Swapping side chains on a minibinder

The target was a pyridoxamine 5'-phosphate oxidase family protein from Streptomyces.

Target sequence: MPENHANWGAFVAAEPELAQTVEARFGAFTHHTLATLRRDGSPRTTGLEVRFVNGELWLGMMPASRKALDLRRDPRFSLQANPGPGTEMGGGDVRVGGRAGEGDDPGVKAAYGEEVEPPEPFHLFHT

Starting binder: NNAFLRSNDMLDEGDGPLPDQLAELRDALRYLRQYLRQFRARLKKAIARGASPARIRYLRDAVRIVKRMIRAAKRNIKRVKRMMKEEAQQ

Computed backbone of the complex, before any changes:
Amino acid sequence: MPENHANWGAFVAAEPELAQTVEARFGAFTHHTLATLRRDGSPRTTGLEVRFVNGELWLGMMPASRKALDLRRDPRFSLQANPGPGTEMGGGDVRVGGRAGEGDDPGVKAAYGEEVEPPEPFHLFHT
Amino acid sequence: NNAFLRSNDMLDEGDGPLPDQLAELRDALRYLRQYLRQFRARLKKAIARGASPARIRYLRDAVRIVKRMIRAAKRNIKRVKRMMKEEAQQ
């Protein structure tokens, strides 16, 4: 993903057709791969669910998960969309990178909760 | 459908001082117990409402996975406590 964009919404405004393709790739499967940074700066990879809510991309995770603790300490991330079975998911990898901030918007939490039905409590990070 | 639970990394080995690792594991255990109660309640409701076999199977799997994670968290707590005791004896 271009790192010249401040967030998902800015990317959509700049490149709407590419953003639509990226959104479709994230929508095809529920489980994707997130890279975060450990305390010593080494990489951690883990799985998560993500959702687009009100034109923004949100990362959902359990409280006290290592990825949540990592992001609170250092917000840098890279998110790889699930490629699906085989290699025929299109013309290349889909990745989104940037910085994620913890969000507590009640409307977003309600929309995410209704769609995903995660157990409570859960944390959302805004990209 | 268990991606949320199967991708949960809260039981990965911690980094940082052992007392902080212990506190994080105790937090994780607390949340996992809340999750177990919720999935058990959802399963009971689904059975009573005659939900699909796939929905019931999903909820049974969720309960089983959370129980496994609770056992792992308890083992990790015991391990960290043992490491703290060994560190204090040096």

All the structures and binding effects described here were inferred by computation, not observed in an experiment.

We began with S7N/M10V, a variant under which interaction with the target was predicted to be favoured. Asn7, in the binder's first helix, kept the serine's backbone hydrogen bonds to the target's Thr46 and Lys67. In the following loop, Val10 touched only the target's Met62, where methionine had also reached Ala64 and Ser65, while the binder's Asp9 gained a hydrogen bond to Thr46. Neither swap could claim sole credit, and the pair became our incumbent, the design to beat.

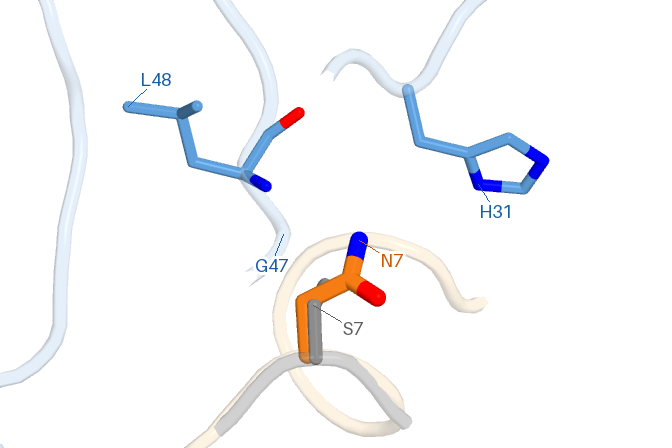
S7N beside the target's His31, Gly47 and Leu48, with the old side chain gray, the new one orange and target residues blue. Only one of the repeated predictions is pictured each time, with dashes for its possible hydrogen bonds; the description keeps to bonds found in a majority of the models.

With L25V introduced into the second helix, predicted binding stayed about the same. Leucine and valine each only grazed the target's Arg66, so a smaller hydrophobic side chain had little contact to lose. We kept leucine.

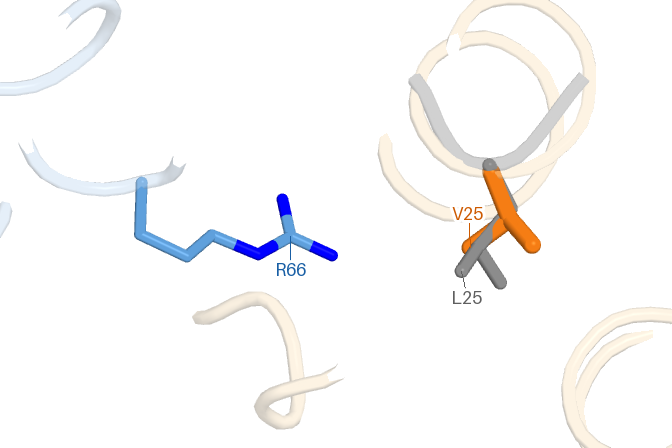
L25V near the target's Arg66.

What A3S/F4W/A51E produced was tighter predicted binding. In the first helix, Ser3 added a hydrogen bond to the target's Glu49, which alanine's methyl group could not offer. Trp4 gave up phenylalanine's contact with Met62 but still lay against Gly60, Met61, Pro118, Pro119 and Phe122. It also gained packing and a backbone hydrogen bond with Glu49, and a hydrogen bond to Tyr112. Glu51, in a binder loop, had no lasting contact with the target. All three were carried forward.

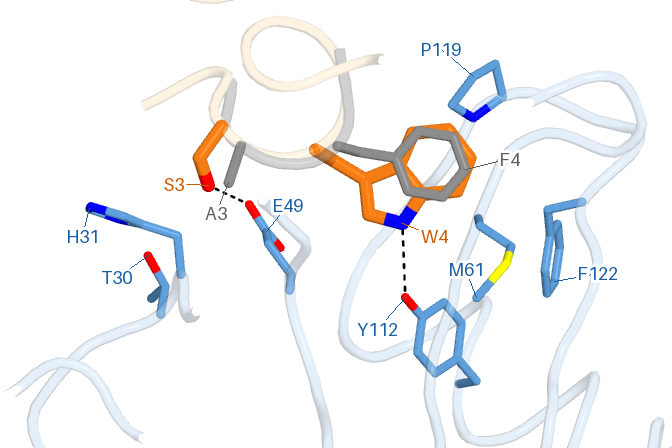
F4W and A3S among the target's Thr30, His31, Glu49, Met61, Tyr112, Pro119 and Phe122.

The next trial was W4F alone, and the computed verdict was detrimental. Phenylalanine recovered the target's Met62 but lost Glu49 and Tyr112. That isolated a contribution from tryptophan, probably because its larger ring both fills more space and carries a hydrogen bond donor. Trp4 stayed.

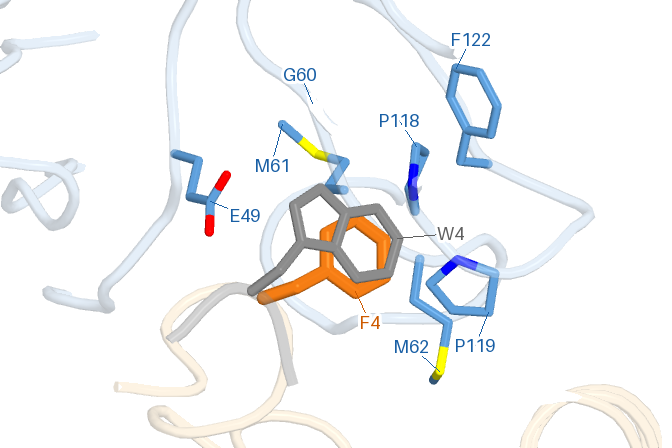
W4F with the target's Glu49, Gly60 to Met62, Pro118, Pro119 and Phe122.

Under N7L/D15E/F39L, interaction was predicted to be strongly disfavoured. No reliable bound arrangement emerged, so we had only the old contacts to go on. The binder's Asn7 had rested on the target's Gly47, its loop residue Asp15 had hydrogen-bonded to the backbone of Arg39, and Phe39, in its second helix, had covered Pro119. Any of the three swaps could have been responsible, and we kept none.

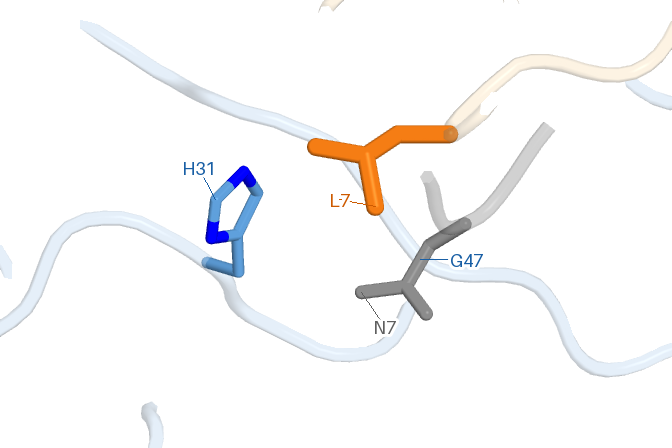
N7L beside the target's His31 and Gly47.

When Y31M/L32A/R42Y was introduced into the second helix, modelled binding weakened. Met31 retained tyrosine's contacts with the target's Met62, Pro63 and Ala64 but missed Pro121. Ala32 no longer reached Met62, and Tyr42 lost arginine's hydrogen bonds to the backbone of Glu117 and Pro118. The helix apparently had less to hold on with, though we could not apportion the cost. The incumbent stood.

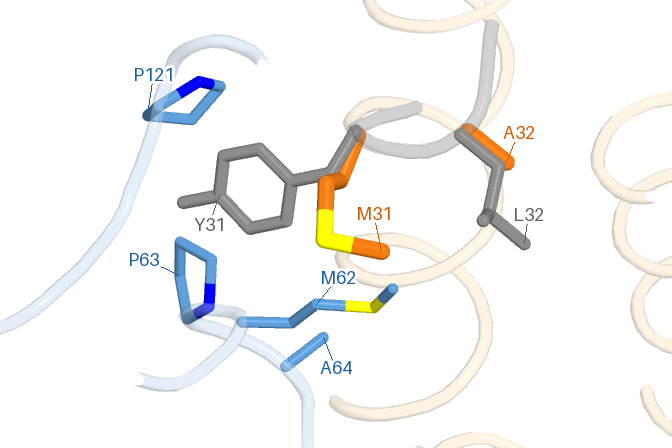
Y31M and L32A with the target's Met62, Pro63, Ala64 and Pro121.

What A28V produced, on that same helix, was essentially unaltered predicted binding. Alanine had only brushed the target's Met62 and Ala64. Valine settled against Ala64, but the binder's Val10 lost that contact, so the gain may have been a mere trade. We left alanine in place.

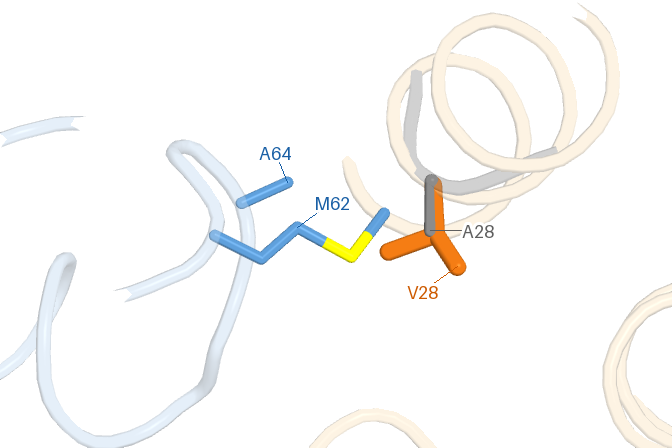
A28V near the target's Met62 and Ala64.

For D9T, in the loop after the first helix, the computed verdict was inconsequential. Threonine lost the salt bridge to the target's Lys67 and the hydrogen bond to Thr46, but kept the hydrogen bonds to the backbone of Arg66 and Lys67. Meanwhile the binder's Asp12 regained a salt bridge with Arg44. Perhaps that compensated, or perhaps the backbone bonds mattered more than the charge. Asp9 remained.

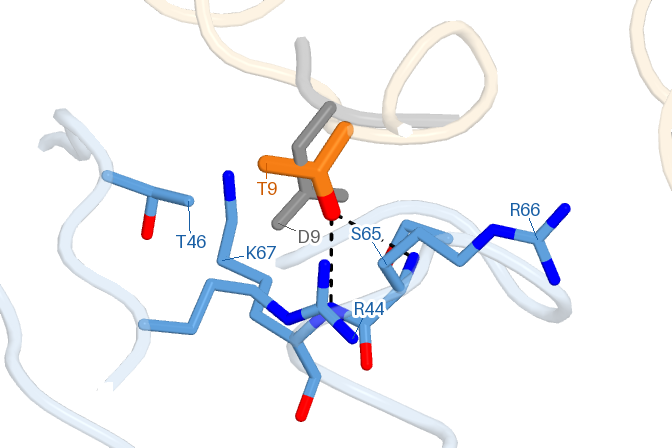
D9T with the target's Arg44, Thr46, Ser65, Arg66 and Lys67.

Under S3L/W4F/V10M, the models strongly disfavoured interaction. Leu3 reached the target's Thr30 but could not make serine's hydrogen bond to Glu49. Phe4 again lost Glu49 and Tyr112, and Met10 lacked valine's contact with Ser65. The drop exceeded that for W4F alone, suggesting a further cost from one or both of the other swaps. We discarded the variant.

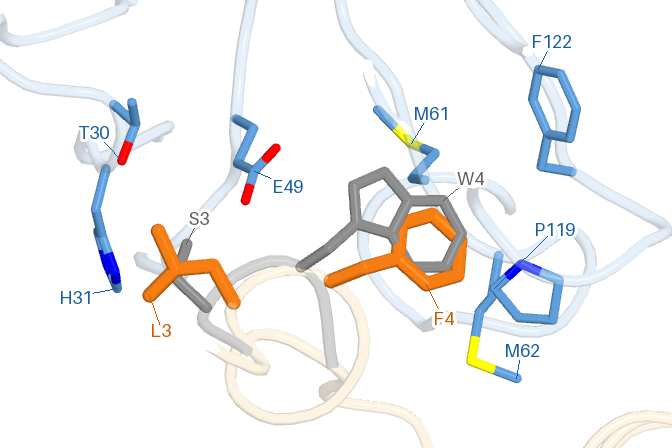
W4F and S3L among the target's Thr30, His31, Glu49, Met61, Met62, Pro119 and Phe122.

With L25D/Y35N introduced into the second helix, predicted binding weakened sharply, leaving no trustworthy model of the complex. The binder's Tyr35 had spanned the target's Met62, Pro119, Glu120 and Pro121, and hydrogen-bonded to the Pro121 backbone. Asparagine was probably too small to cover that surface, and a charge in place of Leu25 may have added trouble. Neither swap was kept.

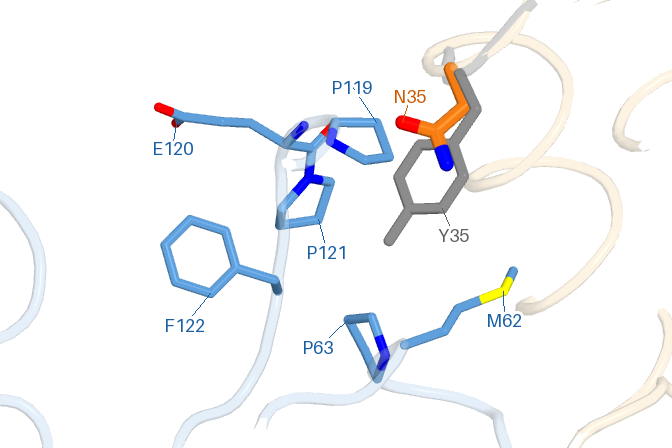
Y35N, laid onto the earlier design's pose, with the target's Met62, Pro63 and Pro119 to Phe122.

What N8Q produced was tighter modelled binding. This loop asparagine had scarcely met the target's Met62, Ser65 and Lys67. Glutamine lay against Met61 and Met62 and hydrogen-bonded to the Met62 backbone, so one extra methylene seemed to bring the same amide within reach. Elsewhere, the binder's Trp4 picked up the target's Val116, and its Glu24 formed a salt bridge with Arg39. This became the incumbent.

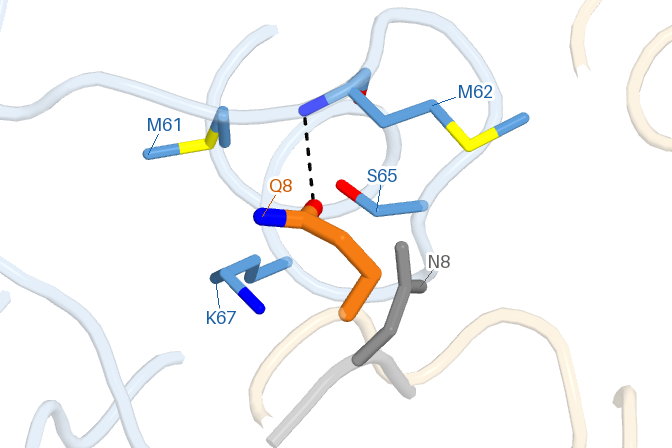
N8Q with the target's Met61, Met62, Ser65 and Lys67.

On W4L/D15W/Q34V, the computed verdict was severely detrimental, and the binder could not be placed with any certainty. Leucine lacked Trp4's broad ring and its donor, while tryptophan lacked the charge with which Asp15 now bridged the target's Arg39 and Arg44. Gln34, in the second helix, had hardly touched the target, making the first two swaps the likelier causes. The incumbent held.

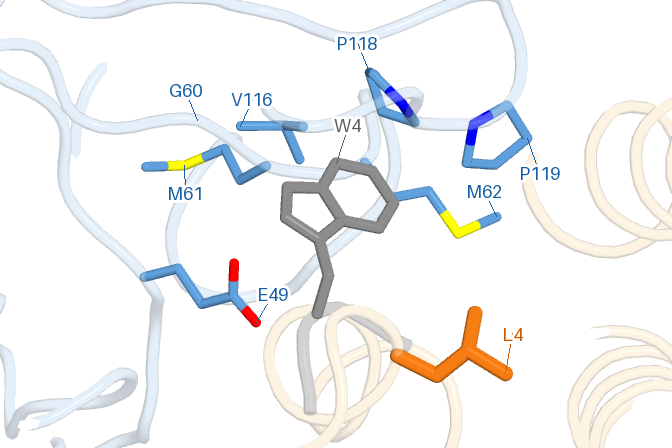
W4L, laid onto the earlier design's pose, with the target's Glu49, Gly60 to Met62, Val116, Pro118 and Pro119.

Under Y35Q alone, interaction was predicted to be heavily disfavoured. Glutamine still touched the target's Met62 and Pro119 but lost Glu120 and Pro121, including the hydrogen bond. Aromatic rings stack well on prolines, and a flexible amide was apparently a poor substitute along this proline-rich loop. We kept tyrosine.

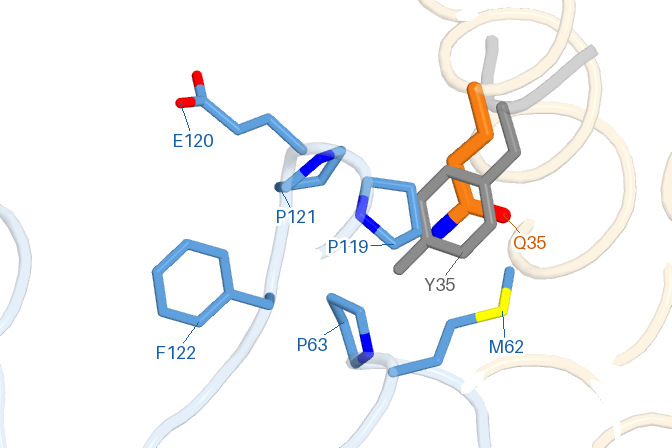
Y35Q with the target's Met62, Pro63 and Pro119 to Phe122.

When W4F was introduced again, now alongside Gln8, predicted binding weakened. Phenylalanine lost the target's Glu49, Tyr112 and Val116. It also took up Met62 while the binder's Gln8 lost its hold on Met61 and Met62, hinting that tryptophan and glutamine fitted as a pair. Trp4 was retained.

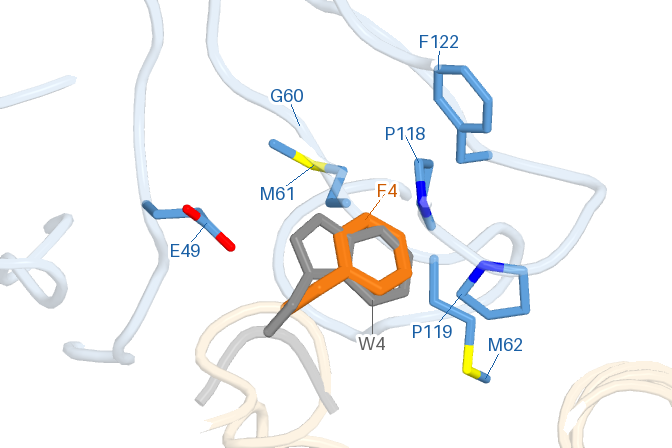
W4F against the target's Glu49, Gly60 to Met62, Pro118, Pro119 and Phe122.

What D15W/A28D produced was far weaker predicted binding. Trp15 found the target's Arg38 and Asp40 but forfeited the salt bridges to Arg39 and Arg44. Asp28 formed a salt bridge with Arg66, while the binder's Asp12 lost its backbone hydrogen bond to that arginine. Either removing the loop's charge or adding one to the helix could have explained the result, and both swaps were dropped.

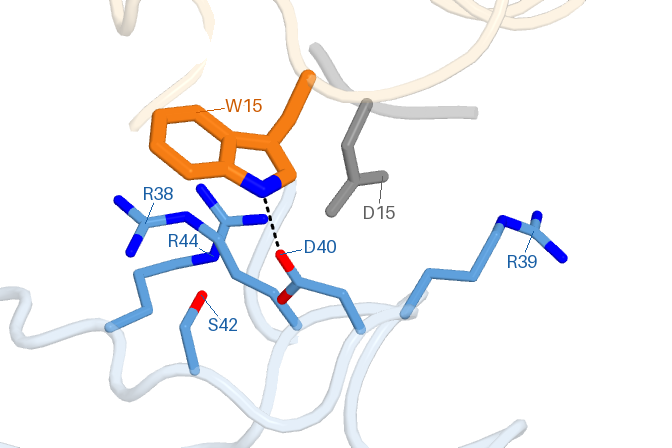
D15W with the target's Arg38, Arg39, Asp40, Ser42 and Arg44.

For Y31W, the computed verdict was neutral. Tryptophan kept the target's Pro63 and Pro121 but let go of Met62 and Ala64, while the binder's Gln34 gained a hydrogen bond to the Glu120 backbone. Either aromatic ring seemed adequate against the two prolines, and Tyr31 stayed.

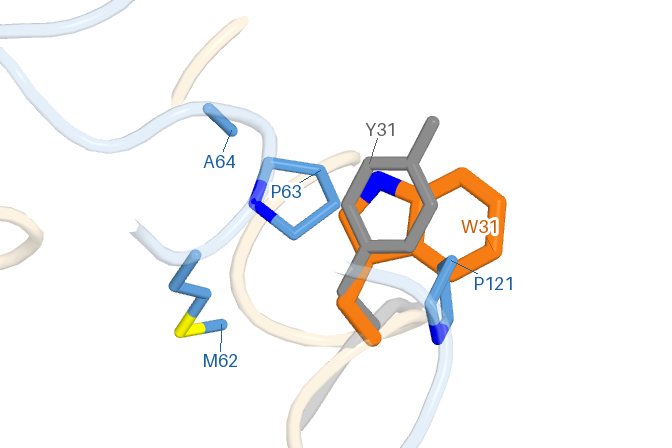
Y31W with the target's Met62, Pro63, Ala64 and Pro121.

Under L25E, interaction was predicted to be strongly disfavoured. Glutamate made a salt bridge with the target's Arg66, which leucine had only skimmed, yet the binder's Asn7 lost its contacts with Gly47, Leu48 and Lys67. Since valine had been tolerated and both acidic variants fared badly, a hydrophobic residue here may have supported the binder's own shape. Leucine was kept.

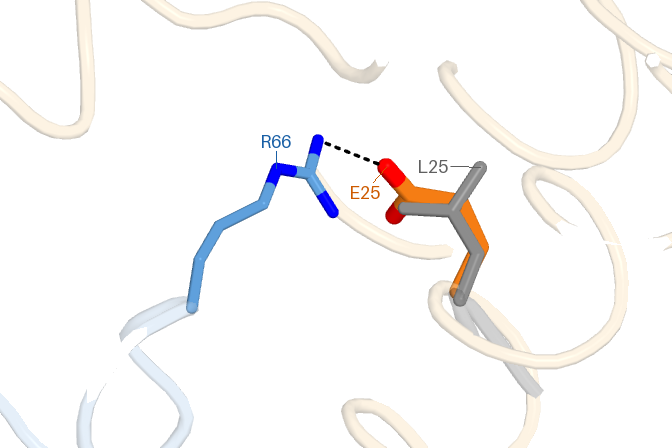
L25E near the target's Arg66, with the old binder laid onto the new pose.

The best design overall therefore carried A3S/F4W/S7N/N8Q/M10V/A51E. It was predicted to bind far better than the starting binder, and its interface was modelled with confidence.

Final binder: NNSWLRNQDVLDEGDGPLPDQLAELRDALRYLRQYLRQFRARLKKAIARGESPARIRYLRDAVRIVKRMIRAAKRNIKRVKRMMKEEAQQ

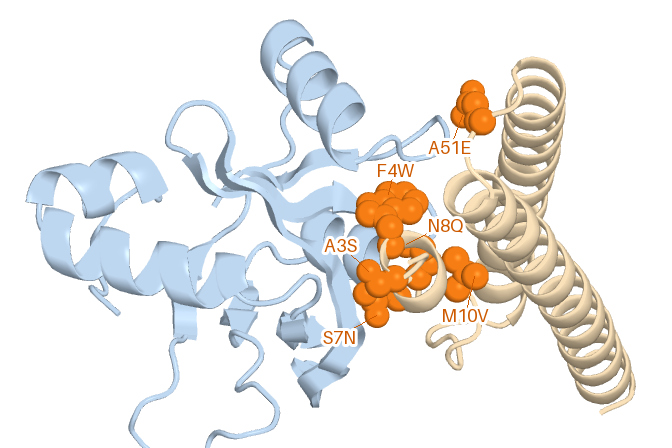
The final complex, with the target pale blue, the binder pale orange and side chains that differ from the start as orange spheres.

So what did this target want? The predictions most clearly favoured three binder residues: tryptophan at 4, packed among the target's Met61, Pro118, Pro119 and Phe122 and bonded to Glu49 and Tyr112; glutamine at 8, reaching the Met62 backbone; and tyrosine at 35, lying along Pro119 to Pro121. With less certainty, since they were changed only in groups, they favoured the binder's Ser3 beside Glu49, Asn7 against Gly47, Val10 and Leu32 on Met62, Asp15 facing Arg39 and Arg44, and Arg42 bonded to the target's backbone. They allowed aspartate or threonine at 9, tyrosine or tryptophan at 31, and alanine or valine at 28. They argued against shrinking the rings at 4 and 35, and against replacing the hydrophobic residue at 25 with an acid, even one that formed a new salt bridge.